User: What chemical problem does this site on the SCP2 domain-containing protein from Desulfuromonadia pose for a nanobody?

Target: MVEKIFATLEQHYQPGCVNEPVTFYFSIGAVKRTVFLQKDACRVELGRTVAEADCVCKMEENFFLKIWNDGYRPGLKDFLSGAIKSNDPQRLKLFLAAFGKGE

Starting nanobody: EVQLVESGGGLVQAGGSLRLSCAASGSTTSNNERRWYRQAPGKQRELVASIKSKGITVYVDSVKGRFTISRDNAENTLYLQMNSLKPEDTAVYYCWDLDFNEDFDEYWGQGTQVTVSS

Predicted structure:
Amino acid sequence: MVEKIFATLEQHYQPGCVNEPVTFYFSIGAVKRTVFLQKDACRVELGRTVAEADCVCKMEENFFLKIWNDGYRPGLKDFLSGAIKSNDPQRLKLFLAAFGKGE
Amino acid sequence: EVQLVESGGGLVQAGGSLRLSCAASGSTTSNNERRWYRQAPGKQRELVASIKSKGITVYVDSVKGRFTISRDNAENTLYLQMNSLKPEDTAVYYCWDLDFNEDFDEYWGQGTQVTVSS
Repeated sequence: MVEKIFATLEQHYQPGCVNEPVTFYFSIGAVKRTVFLQKDACRVELGRTVAEADCVCKMEENFFLKIWNDGYRPGLKDFLSGAIKSNDPQRLKLFLAAFGKGE
Repeated sequence: EVQLVESGGGLVQAGGSLRLSCAASGSTTSNNERRWYRQAPGKQRELVASIKSKGITVYVDSVKGRFTISRDNAENTLYLQMNSLKPEDTAVYYCWDLDFNEDFDEYWGQGTQVTVSS
């Protein structure tokens, strides 16, 4: 479940992946989470707790699980079709790398 | 809420040019993605071009090199410069906006007709 992934996300953070604070908002089906990455720490909040996160992403749960569990990487077709919506796909790549899901 | 109004369509000879405009009004933001779509009679609506707030653009192959998407954030206006028009470009052209600051709301214009005669 996507909820359990975010509930344990802080335990999997790889410190040093960001030099300055970065904020993410994820809308994954019914799961809404705001994630704060700092050099030495990761924090997750329920819902959309900041007005303008640096990176926002919207997708369905099964699409997120393909990325997280199966190593699927969104391509141009996925953004154009609306399977995933994001204002900053490069920062999504940074997020994935920060939790060992990079490349 | 955002309202999108297209203009600049019309009848033009093959090889000619048109510039479409899409004015956005209401609660507008620069944190968005904007696109032009078109729908020819009897066909599905298809993407023509897309532009993000930072100017990154995407074009479908059939219009690449002939059409240019651009935006003026100060005027909340999206443009499509269409050059070297072909009869195959005949369609209703729709403006589209995705607002990242809201709940990922999508907005559509009502469309403007472009007709290219041979």

Advisor: The site mixes exposed hydrophobic side chains with polar loops and charges of both signs. A binder has to cover the greasy parts while replacing the hydrogen bonds to water that it displaces. The target offers L76, F79, L80 and P89 in helices, Y25 and V56 in strands, and E52 and K85 through D88 in loops. Every structure and outcome here is computed rather than measured, with a model's assessment of the interface standing in for binding. Numbering is sequential along each chain, without an antibody scheme.

User: Each step edits the incumbent, the best nanobody so far. What does R35H+F100V do to the starting design?

Advisor: Predicted binding is far weaker. In CDR1, R35 hydrogen-bonds to the backbone of target F79 and L80 and lies against L80. In CDR3, F100 covers target V56, K85, S86 and N87. With both shortened, the model cannot place the nanobody reliably, and this step cannot apportion the blame.

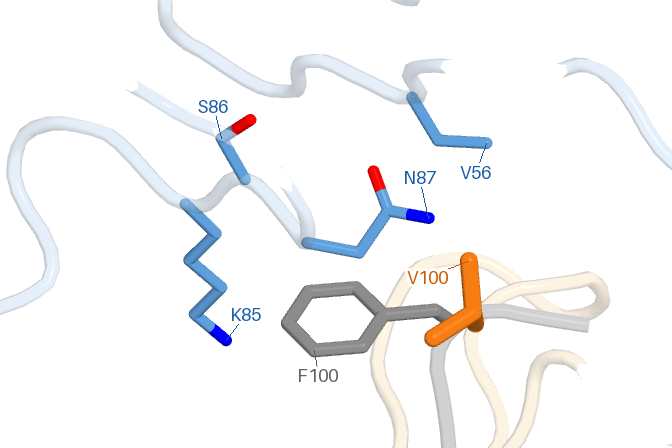
F100V beside target V56, K85, S86 and N87, with the old side chain gray, the new one orange and target residues blue. These views use one predicted model apiece and draw its polar contacts as dashes; the description keeps to bonds found in a majority of the models.

User: What about R35T alone?

Advisor: It is strongly disfavored by the calculation, again with no dependable binding geometry. Threonine probably lacks the reach to replace arginine's hydrogen bonds to the target backbone.

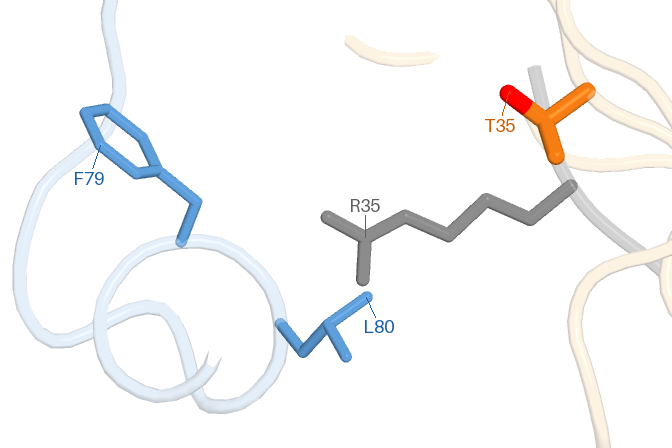
R35T with target F79 and L80.

User: And F100L alone?

Advisor: This is predicted to impair binding severely, and the placement is again uncertain. Leucine is still hydrophobic, so the patch around target V56 and N87 seems to need the breadth of a ring. The starting design remains the incumbent.

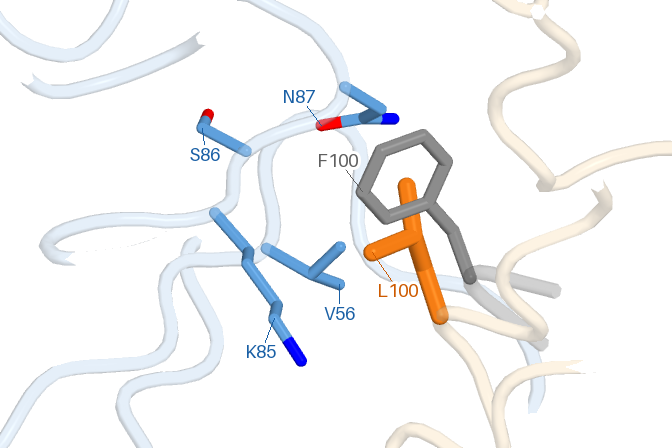
F100L with target V56, K85, S86 and N87.

User: How does E33V+K52F fare?

Advisor: Predicted binding is stronger, and both edits carry forward. In CDR2, K52's hydrogen bond to the backbone of target S86 gives way to a ring nestled against target F79, N87 and P89. In CDR1, E33 has no steady partner, while V33 grazes target S86 and N87. Binder S53 gains hydrogen bonds to target N87, and binder N31 trades its own for packing. Burying a ring is a plausible benefit, though neither edit is isolated.

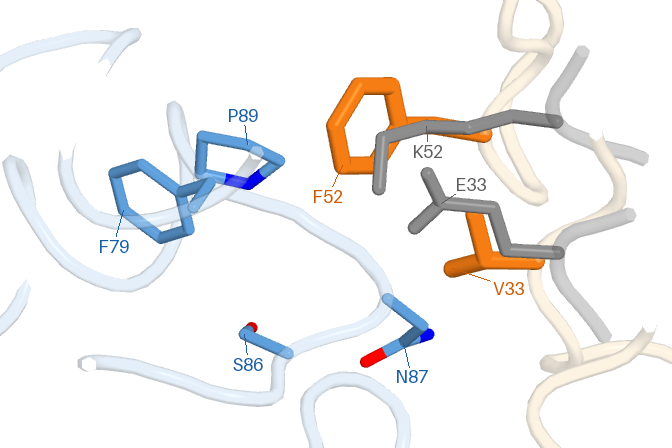
K52F and E33V with target F79, S86, N87 and P89.

User: What happens with S53F+E102N?

Advisor: The calculation disfavors the pair. F53 touches target N87 and bonds to it backbone to backbone, but lacks serine's hydroxyl, and binder N31 loses its packing there. In CDR3, E102's faint contact with target R48 disappears. The missing hydroxyl may matter, but the missing charge could too.

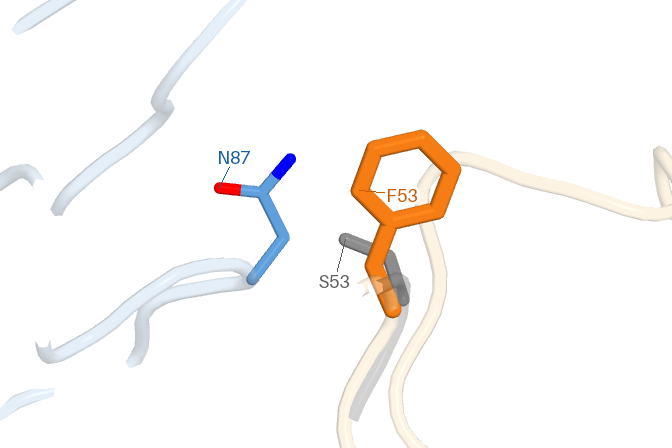
S53F with target N87.

User: What does K54R do?

Advisor: It is predicted to improve binding and joins the incumbent. In CDR2, K54 merely sits near the like charge of target R91. R54 still does, but also packs against target R91 and D88 and forms a salt bridge with D88. Its broad guanidinium group apparently gains enough to outweigh the repulsion.

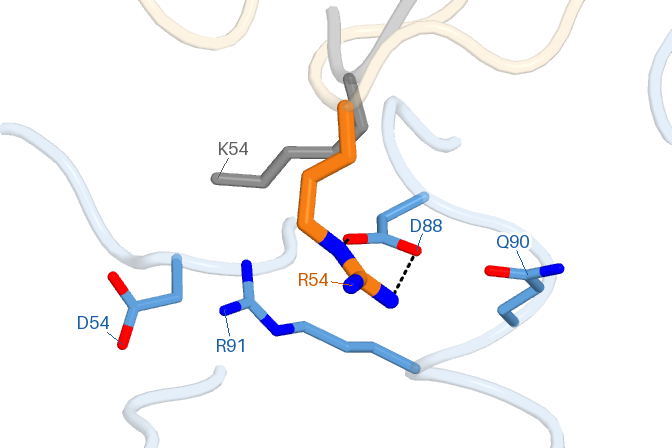
K54R with target D54, D88, Q90 and R91.

User: How about F52M+I56T?

Advisor: Predicted binding is much weaker. Of the ring's partners, M52 keeps only target P89, and T56 in CDR2 loses isoleucine's contact with target Q90. Binder V33 and S53 also loosen their hold on target N87. Thinner packing at either edited position could be responsible.

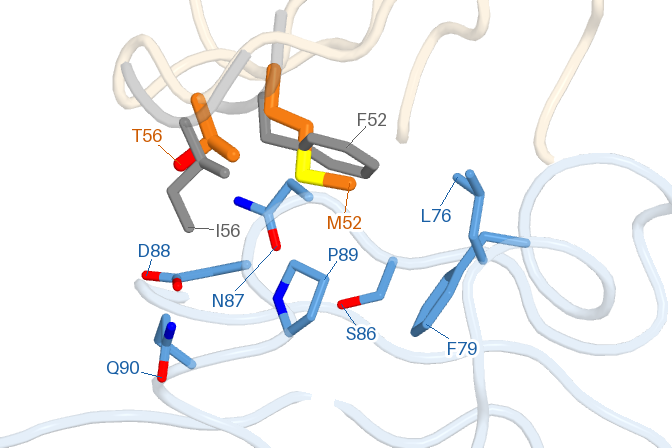
F52M and I56T with target L76, F79, S86, N87, D88, P89 and Q90.

User: And T29Y+I56F?

Advisor: This pair is favored by the calculation and makes the new incumbent. In CDR1, Y29 keeps threonine's packing against target E52 and adds a hydrogen bond to the backbone of target A53. Binder F56 leaves target Q90 and brushes L76, while binder R54 loses some packing on target D88. The larger rings may cover more surface, but their contributions cannot be separated.

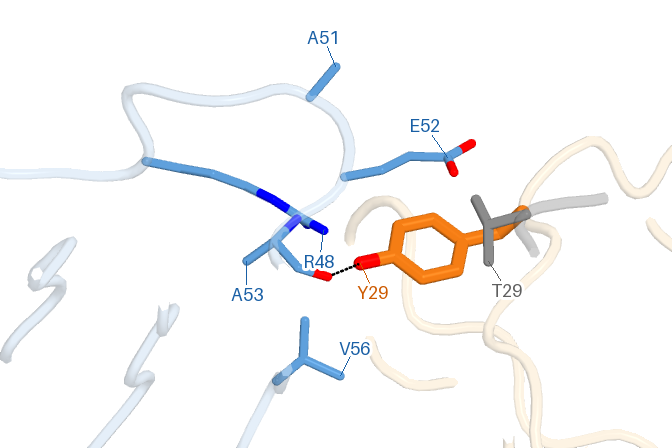
T29Y with target R48, A51, E52, A53 and V56.

User: What comes of F52N+V58I?

Advisor: These edits are predicted to impair binding. N52 exchanges the ring's packing for a hydrogen bond to the backbone of target N87, and binder R35 loses contacts with target F79 and L80. In CDR2, I58 meets target L76 just as valine does, making position 52 the likelier cause.

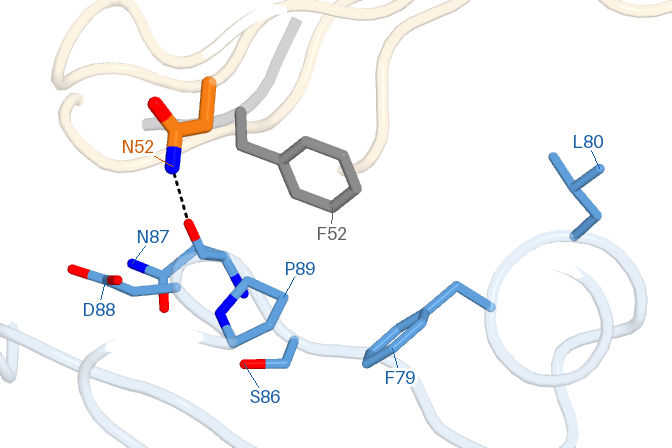
F52N with target F79, L80, S86, N87, D88 and P89.

User: What about F52L+L98G?

Advisor: Predicted binding is far weaker. L52 reaches only target P89, and glycine removes the CDR3 side chain resting on target K85. Binder R35 again loses contacts, and binder Y29 loses its hydrogen bond, suggesting that the disturbance spreads beyond the edited positions.

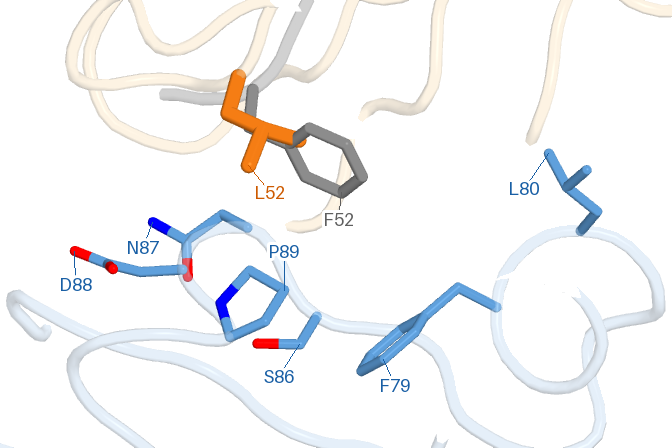
F52L with target F79, L80, S86, N87, D88 and P89.

User: What is the effect of N31D?

Advisor: The calculation favors it, so it enters the incumbent. In CDR1, N31 by now hydrogen-bonds to the backbone of target A53, whereas D31 only skims target N87. Binder Y29, F56 and F104 gain packing on target V56, L76 and C57 respectively, while binder F100 loses target K85. The aspartate's own contacts do not explain the gain, which may come from its neighbors settling differently.

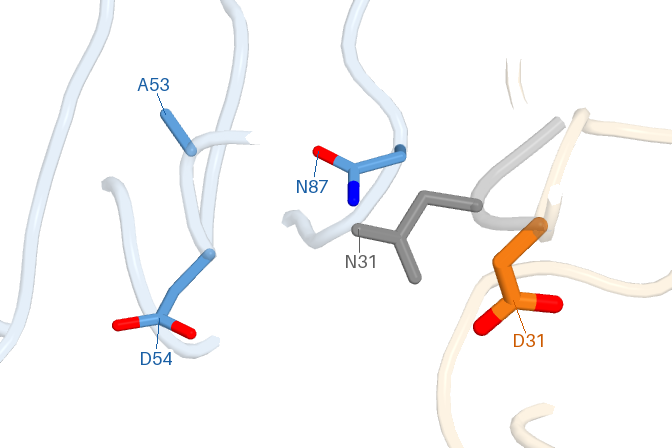
N31D with target A53, D54 and N87.

User: And R54L?

Advisor: Predicted binding is weaker. Leucine removes the repulsion from target R91 but also the salt bridge to target D88, and it hardly reaches either residue. Arginine's contacts seem worth their electrostatic cost.

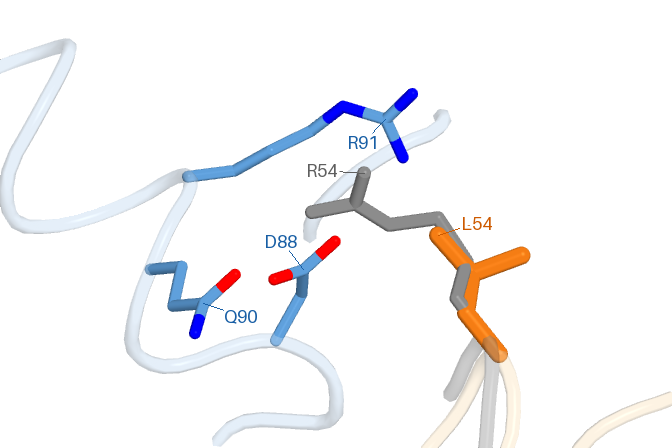
R54L with target D88, Q90 and R91.

User: How does Y29S+F52N do?

Advisor: It is heavily disfavored by the calculation. Neither new side chain finds a steady partner, so the packing on target E52, V56, F79 and P89 from these positions is gone. Binder S30 also loses its hydrogen bonds to target E52. New contacts between binder D31 and target N87 apparently cannot compensate.

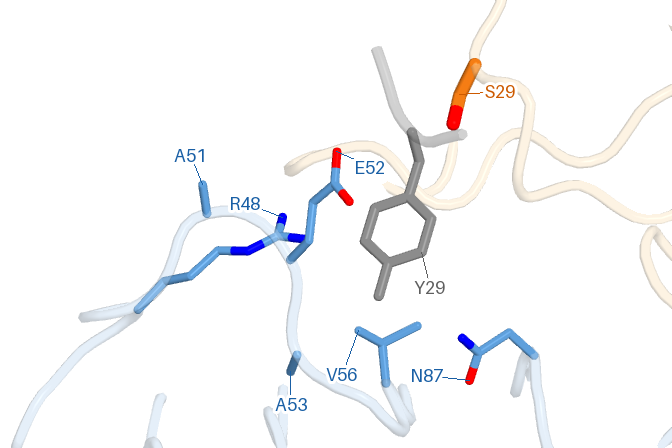
Y29S with target R48, A51, E52, A53, V56 and N87.

User: What does F52Y do?

Advisor: It is predicted to impair binding. Tyrosine keeps target N87 and P89 but loses F79, and binder F56 and F104 slip from target L76 and C57. The added hydroxyl may fit poorly in this partly hydrophobic spot.

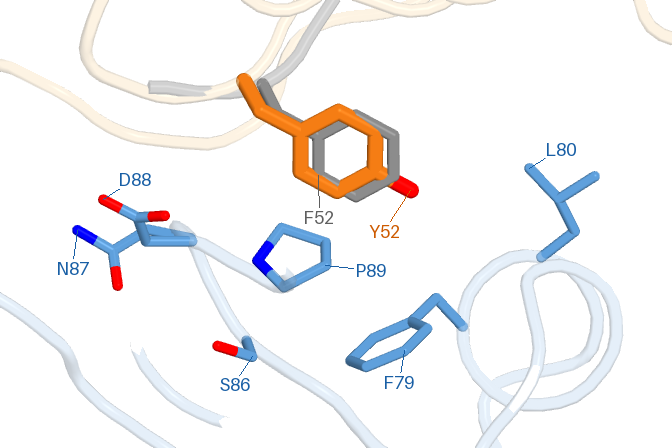
F52Y with target F79, L80, S86, N87, D88 and P89.

User: What about T28V+Y29F?

Advisor: Predicted binding is essentially unchanged, and the incumbent stays. In CDR1, V28 grazes target E52 as threonine does. F29 retains the packing against target E52 and V56 without the hydrogen bond to A53, suggesting that the ring matters more here than the hydroxyl.

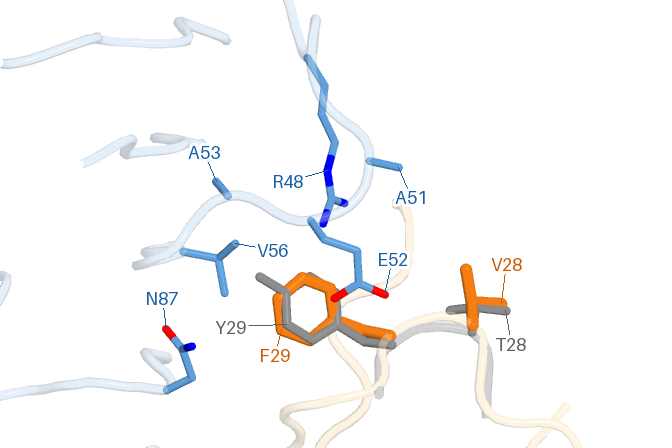
Y29F and T28V with target R48, A51, E52, A53, V56 and N87.

User: And R54Y+F104L?

Advisor: The calculation strongly disfavors them. Y54 packs against target D88 and R91 and hydrogen-bonds to R91, but the salt bridge is lost. In CDR3, L104 keeps the ring's contacts with target Y25, V56, C57 and K58 but loses K85. Binder Y29 and S30 shed contacts too, and new ones from binder E102 and D103 to target K32 do not make up for it. Either edit could be at fault.

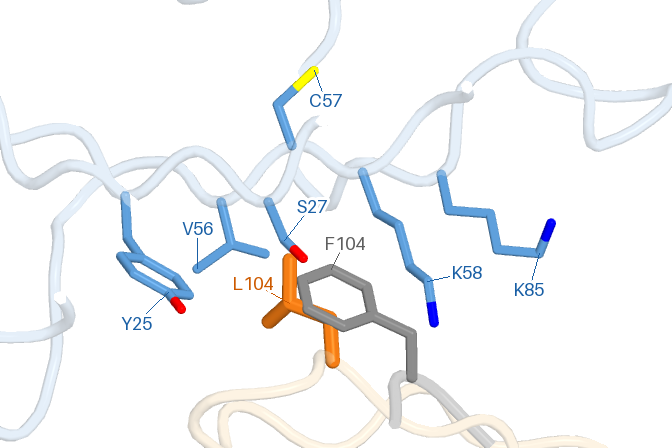
F104L with target Y25, S27, V56, C57, K58 and K85.

User: Which design is best overall?

Advisor: The incumbent carrying T29Y+N31D+E33V+K52F+K54R+I56F. Its predicted binding is far stronger than the starting design's, and its interface is modelled with confidence.

Final nanobody: EVQLVESGGGLVQAGGSLRLSCAASGSTYSDNVRRWYRQAPGKQRELVASIFSRGFTVYVDSVKGRFTISRDNAENTLYLQMNSLKPEDTAVYYCWDLDFNEDFDEYWGQGTQVTVSS

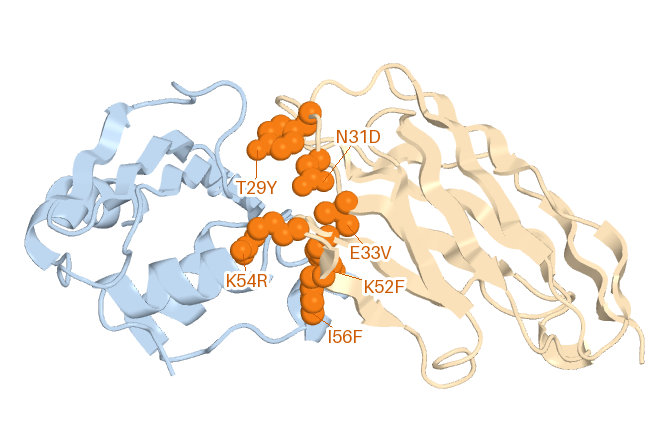
The whole final complex, with the target pale blue, the binder pale orange and side chains that differ from the start as orange spheres.

User: What does this target want from a binder?

Advisor: The predictions favor aromatic packing supported by well-placed polar groups. Single edits give the clearest evidence: binder R35 for reaching the backbone of target F79 and L80, binder F100 over target V56, S86 and N87, and binder F52 against target F79, N87 and P89. They also favor arginine at binder position 54, paired with target D88, and aspartate at 31, for less clear reasons.

Combined edits suggest keeping a ring at binder position 29, either tyrosine or phenylalanine, and a small hydrogen-bonding serine at 53 beside target N87. They are also consistent with keeping binder V33 by target N87, F56 by target L76 and P89, L98 on target K85, and F104 across the target's strands, though none is tested alone.

The calculation argues against shortening binder R35, replacing the rings at 52 or 100 with aliphatic or small polar side chains, adding a hydroxyl to the ring at 52, and giving up the salt bridge at 54 to escape a nearby like charge.